Engineer: The target is the GrdX protein from an unclassified Aminobacterium: MRILSNNPRVISAFSQAESIKGSASLVLEFARKYIHVGFVLFAHPLAGNARLCRNPYRSVVLDGPQNEVCARSVLWIDDAIERLSRGQFDSDIAKQDDYSFIDYDLLLSTIRLNIT

The starting nanobody, numbered sequentially along its chain, is: QVQLVESGGGSVQAGGSLRLSCAASGNVRTILMMGWFRQGPGKEREGVASINTLEGSTYYTDSVKGRFTISQDNAKNTIYLQMNSLKPEDTAMYFCAGGLKYTNSILRLKDVDYWGRGTQVTVSS

Structure prediction before any mutation:
């Protein structure tokens, strides 16, 4: 299990998580690089809520690597990158803690649903 | 906030068995590690067994391997410690512990975020 995140809550909870210093879009671009060398997304990066595109925090969970590139993961990451490119992140400082918690909570749900 | 409540402590003779329970309440979704520590008279508190709540992976200190089993019931937010083949050296106050950090090893003292009150286990010869 490999985690990429710009979210302080995720980096604090998962010491092995790769900290991406930058935007949620940059997190997805790094995840895309891993997908092209055989890593597989646990879930669509925007699964769960249509408002996730405004959240400045993003966490991605990858499995693998496998020998072949996962076509579903390529489609999902490219769709997610495109959707984030259409809008603006909510930069309201008063909402940062809530956004950080929302992303963290969705990460935990994604892990729990996919670990068997 | 999280509260941890232990039960199941007591006195047994050497070779006996006990089962400890620890029920977690409050914001339990964020607890990624749970486990048991123990502290004997005049000794430092030491880790005994831990479980990763996401994966269910278990970890034990060497002195209890093969005798103690940690388990969880996610529906009840409860962990258990089955202690078999008890020795006088296992006599200690046993503490439930919860951690907010994900680890692939026994829960370390410095990484405990929540403590229970403890339950006494006494093993007589």

Analyst: All structures and binding effects here come from computation rather than measurement.

Engineer: In what direction, if any, would T30I+Y102E move predicted binding?

Analyst: Upward, so this becomes the reference. In CDR1, Ile30 grazes the target's Leu108 as well as the Tyr104 that threonine reached. In CDR3, Glu102 keeps tyrosine's backbone hydrogen bond to target Ala13 and its contact with Phe14, but loses Met1. Isoleucine may suit its greasy neighbours, though neither mutation can take the credit alone.

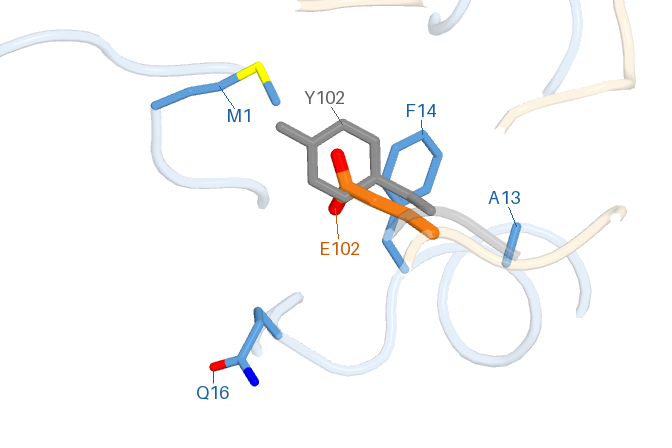
Y102E beside target Met1, Ala13, Phe14 and Gln16, with the old side chain gray, the new one orange and target residues blue. In every panel, a dashed line is a polar contact in that particular model; the text counts only contacts that most of the models share.

Engineer: Does T53E make the binder stickier in the model?

Analyst: No, less sticky, and it has no reliable placement. Thr53 in CDR2 only brushes the target's Arg112. Glutamate might seem a natural partner for arginine, and that faint contact doesn't explain the loss.

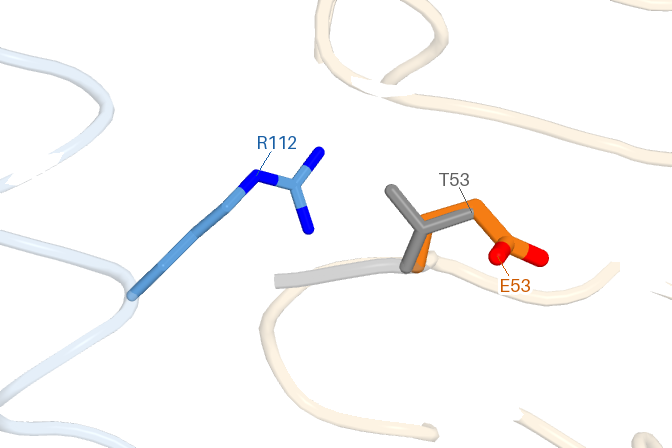
T53E near target Arg112.

Engineer: Is the predicted effect of L32I+L100F on affinity positive, negative, or null?

Analyst: Strongly negative, with the binding mode left uncertain. Leu32 in CDR1 rests against target Ala13 and Phe14, while Leu100 in CDR3 skims Ala13 and Tyr104. Both replacements stay hydrophobic, so shape may be the trouble at either position.

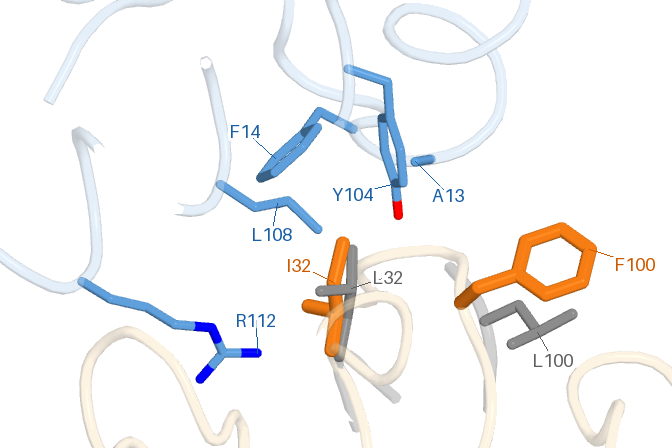
L32I+L100F with target Ala13, Phe14, Tyr104, Leu108 and Arg112.

Engineer: Which direction does modelled binding move with I31E+N104S?

Analyst: Sharply downward, and no dependable complex emerges. The binder's Ile31 and Asn104 have only glancing contacts, with target Arg112 and Gln16 respectively. Those don't account for such a drop; perhaps one of them helps shape its loop.

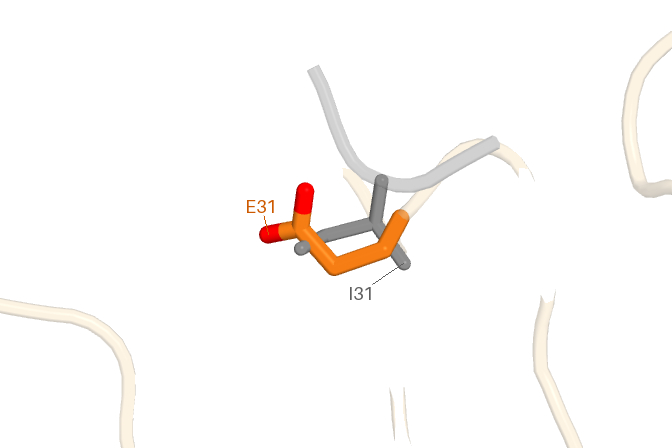
I31E, with the variant laid onto the earlier design's pose and no target residue close enough to draw.

Engineer: Is the binder improved by K101V?

Analyst: It appears not; predicted binding worsens greatly and the docking becomes unclear. Lys101 in CDR3 just reaches target Ser12 and Ala13, too little to explain this. Valine branches close to the backbone and might disturb the neighbouring Glu102's hydrogen bond.

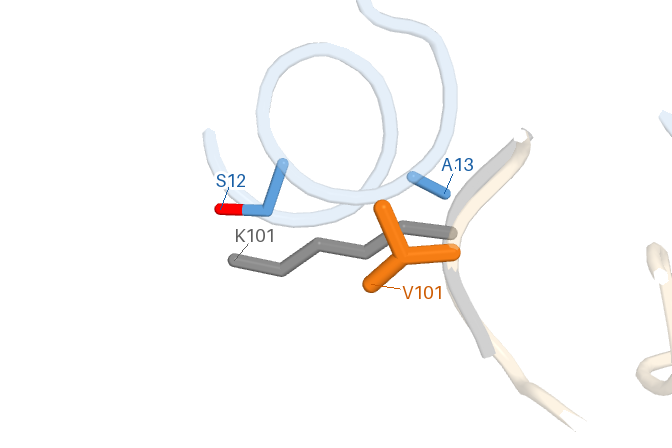
K101V near target Ser12 and Ala13.

Engineer: Which way, if any, would L54P+L100A shift predicted binding?

Analyst: Far downward, without a trustworthy pose. Leu54 in CDR2 lies against target Phe14, Ile111 and Arg112. Proline would shorten that reach and constrain the backbone, but alanine also trims the binder's Leu100, so the cause is unresolved.

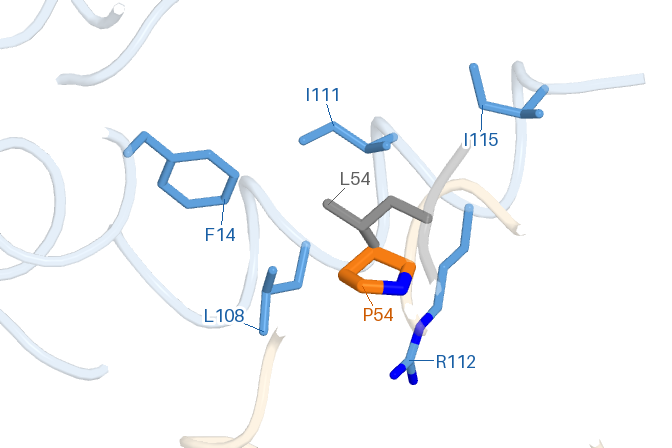
L54P with target Phe14, Leu108, Ile111, Arg112 and Ile115.

Engineer: Would R29D be expected to make it stickier?

Analyst: No, about equally sticky, so the reference keeps arginine. Arg29 in CDR1 forms a salt bridge with target Asp105 and hydrogen bonds to its backbone and to Ser109. Asp29 loses these and sits near Asp105's like charge. However, its backbone bond to target Arg112 survives, and the binder's Ile31 adds another. The salt bridge seems dispensable.

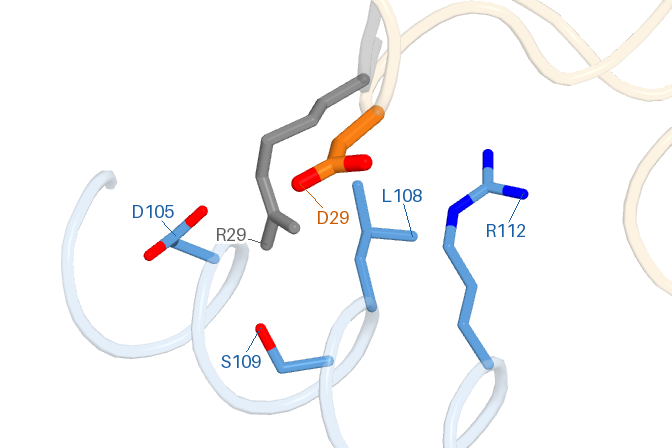
R29D with target Asp105, Leu108, Ser109 and Arg112.

Engineer: Is the computed effect of R29L+L100G positive, negative, or null?

Analyst: Heavily negative, and the binder can't be placed with confidence. Leu29 has no polar side chain to offer target Asp105 or Ser109, while Gly100 gives up leucine's light contacts and may loosen CDR3. Either could be responsible.

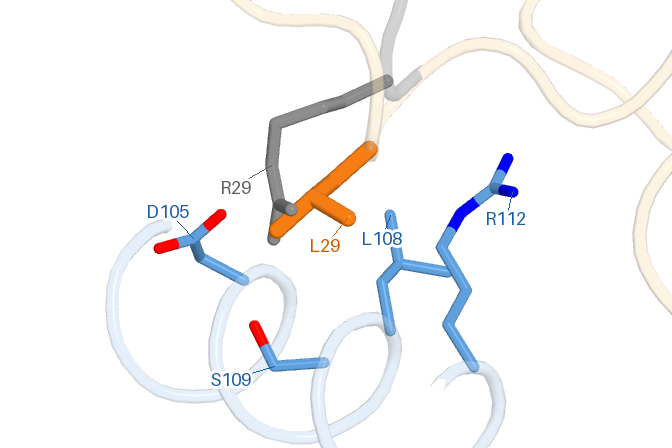
R29L with target Asp105, Leu108, Ser109 and Arg112.

Engineer: Where does predicted binding go with E102V?

Analyst: Steeply downward, with no settled binding mode. Glu102 bonds backbone to backbone with target Ala13 and leans on Phe14. Valine could do both in principle, so the contacts leave this unexplained.

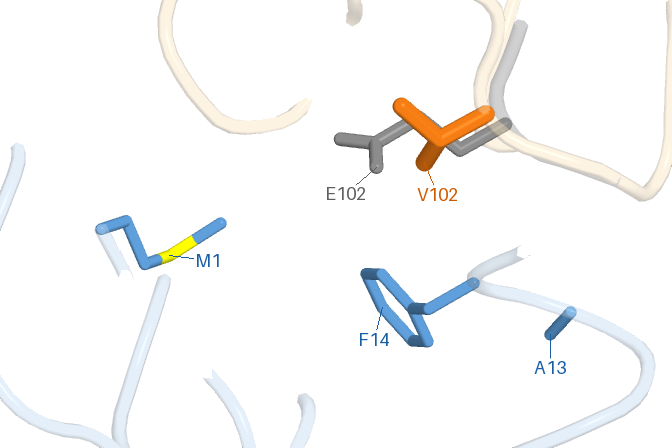
E102V with target Met1, Ala13 and Phe14.

Engineer: Does R29N+L54I improve the binder?

Analyst: It appears so; predicted binding rises and this becomes the reference. Asn29 retains only the backbone bond to target Arg112, while Ile54 keeps Phe14 and Ile111 but leaves Arg112. That arginine gains hydrogen bonds from the binder's Ile31 backbone and Thr53. The pair may let the loops settle around it more closely.

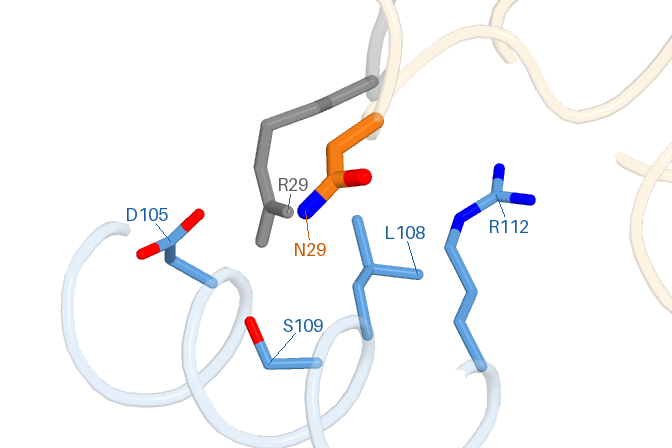
R29N with target Asp105, Leu108, Ser109 and Arg112.

Engineer: In what direction, if any, would I54L+L100Y move modelled binding?

Analyst: Downward. Leu54 regains target Arg112, and Tyr100 skims Ala13 and Tyr104 just as leucine did. The binder's Asn29 also gains hydrogen bonds to target Asp105 and Arg112, and its Ile30 settles against Leu108. These extra contacts don't explain the decline, and neither mutation is isolated.

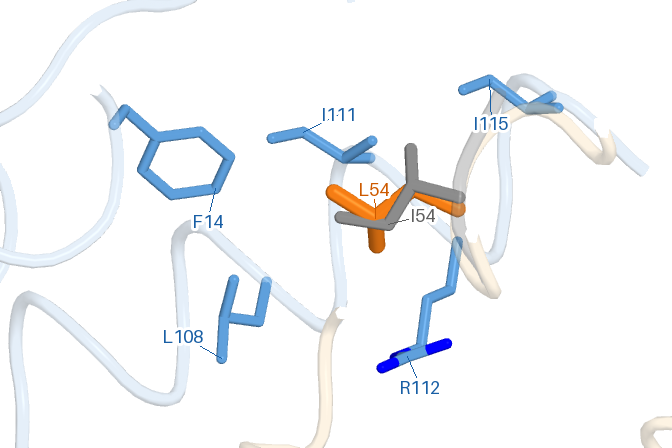
I54L with target Phe14, Leu108, Ile111, Arg112 and Ile115.

Engineer: Is the binder predicted to be stickier with I54D?

Analyst: No, much less sticky, and its position becomes doubtful. Ile54 covers the target's nonpolar Phe14 and Ile111. Aspartate would have to shed water there with little compensation, which is the likely cost.

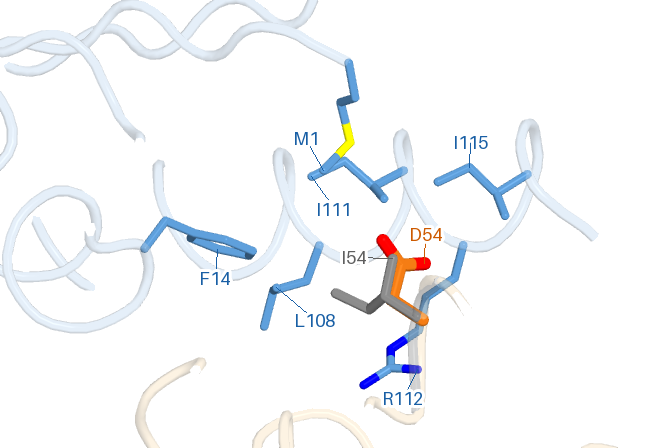
I54D, with the variant laid onto the earlier design's pose, near target Phe14, Leu108, Ile111 and Arg112.

Engineer: Is the expected effect of I30W+E102V on affinity positive, negative, or null?

Analyst: Negative. Where Ile30 grazed target Tyr104 and Leu108, Trp30 presses against both, reaches Phe101 and hydrogen bonds to Asp105. Val102 keeps the Ala13 bond and Phe14 contact this time. Valine's earlier result makes it the suspect, but tryptophan's own effect remains unknown.

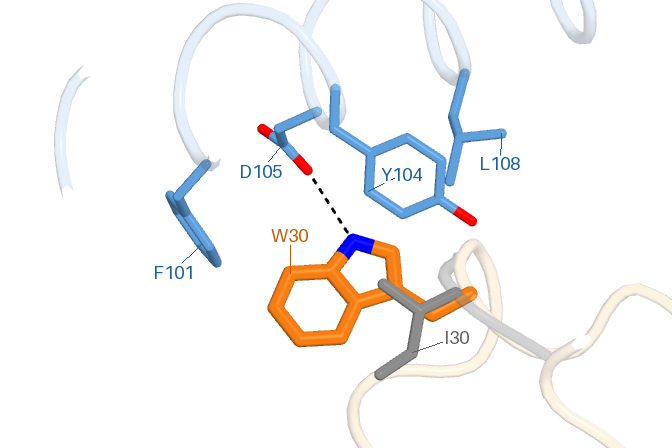
I30W with target Phe101, Tyr104, Asp105 and Leu108.

Engineer: Which direction does computed binding move with E102Y?

Analyst: Upward, making this the reference. The restored Tyr102 keeps the backbone bond to target Ala13 and covers Met1 along with Phe14, a patch that plausibly suits an aromatic ring. The binder's Asn27 now meets target Phe101 and its Asn29 hydrogen bonds to Asp105, though its Leu32 leaves Ala13. This hints that T30I drove the first trial's gain, although the background has changed.

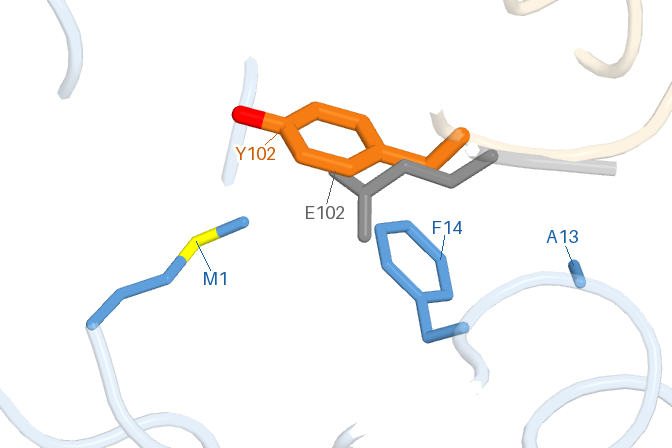
E102Y with target Met1, Ala13 and Phe14.

Engineer: Is the binder improved by L32I alone?

Analyst: It appears not; predicted binding falls a long way. Ile32 still meets target Phe14 and Leu108, but the binder's Ile54 loses Phe14 and its Asn29 loses Leu108. New contacts from Asn29 to target Ser109 and from Ile30 to target Phe101 don't compensate. Moving the side chain's branch point may upset the fit of neighbouring residues.

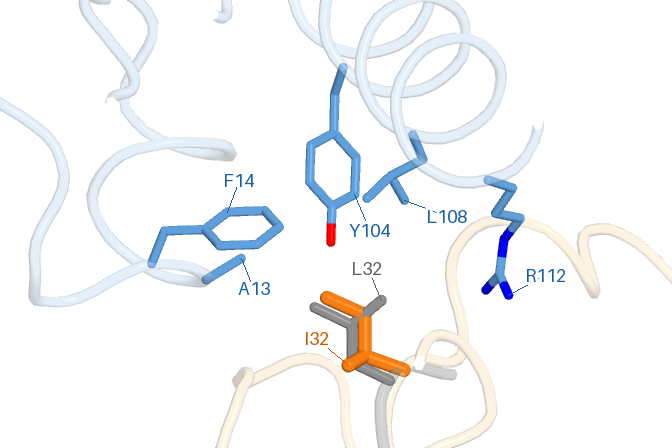
L32I with target Ala13, Phe14, Tyr104, Leu108 and Arg112.

Engineer: Which way, if any, would I31Q+L32M move predicted binding?

Analyst: Far downward, leaving no convincing arrangement. Ile31 bonds to target Arg112 through its backbone, which glutamine could also do, and Leu32 nestles against target Phe14 and Leu108. Flexible methionine may fit there less well, or glutamine may unsettle CDR1.

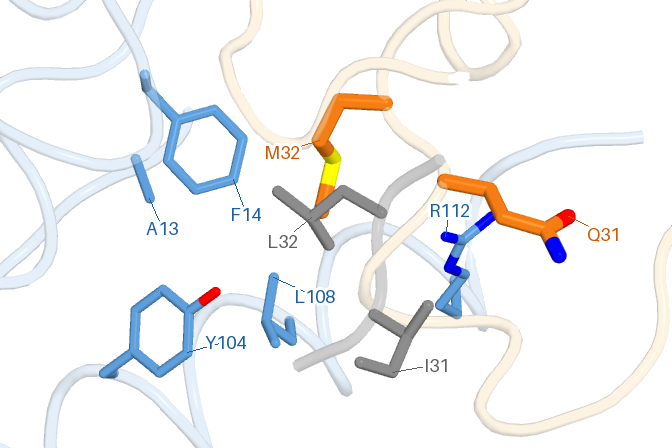
I31Q+L32M with target Ala13, Phe14, Tyr104, Leu108 and Arg112.

Engineer: Does N29T make the modelled binder stickier?

Analyst: No, less sticky. Asn29 hydrogen bonds to target Asp105 and Arg112 and lies against Leu108, whereas Thr29 keeps only the backbone bond to Arg112. Asparagine's amide can donate and accept hydrogen bonds, and threonine's shorter side chain probably can't span both partners.

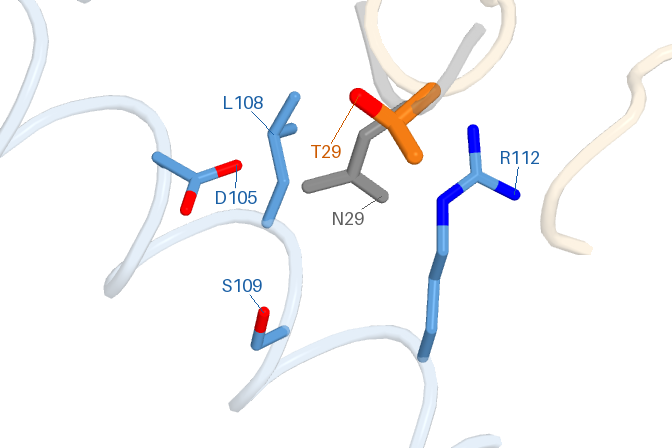
N29T with target Asp105, Leu108, Ser109 and Arg112.

Engineer: Which design is best overall?

Analyst: The reference reached with E102Y, which differs from the start by R29N+T30I+L54I. It is predicted to bind far better than the starting nanobody, with moderate confidence in the interface.

Its sequence is: QVQLVESGGGSVQAGGSLRLSCAASGNVNIILMMGWFRQGPGKEREGVASINTIEGSTYYTDSVKGRFTISQDNAKNTIYLQMNSLKPEDTAMYFCAGGLKYTNSILRLKDVDYWGRGTQVTVSS

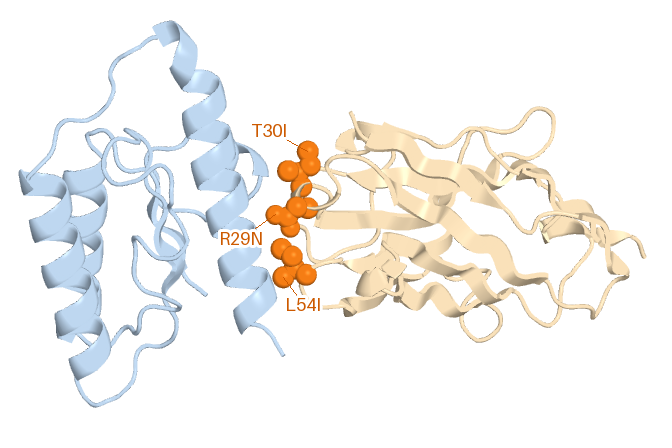
The whole final complex, with the target pale blue, the binder pale orange and side chains that differ from the start as orange spheres.

Engineer: What does this target want from a binder?

Analyst: The predictions favor hydrophobic cover for its largely helical face, with hydrogen bonds around its Arg112. On the binder, that means Leu32 against target Phe14 and Leu108, Ile54 against Phe14 and Ile111, and Ile30 against Tyr104 and Leu108. Tyr102 supplies a ring for target Met1 and Phe14, plus a backbone bond to Ala13. Binder position 29 suits a small amide linking target Asp105 and Arg112, with the binder's Thr53 and Ile31 backbone also holding that arginine.

They disfavor aspartate at binder position 54, glutamate at 53, threonine at 29, isoleucine at 32, and valine at 101 or 102. The binder's Ile31, Leu100 and Asn104 are safest kept, though they were only changed in pairs. Added contacts alone are a poor guide to predicted binding.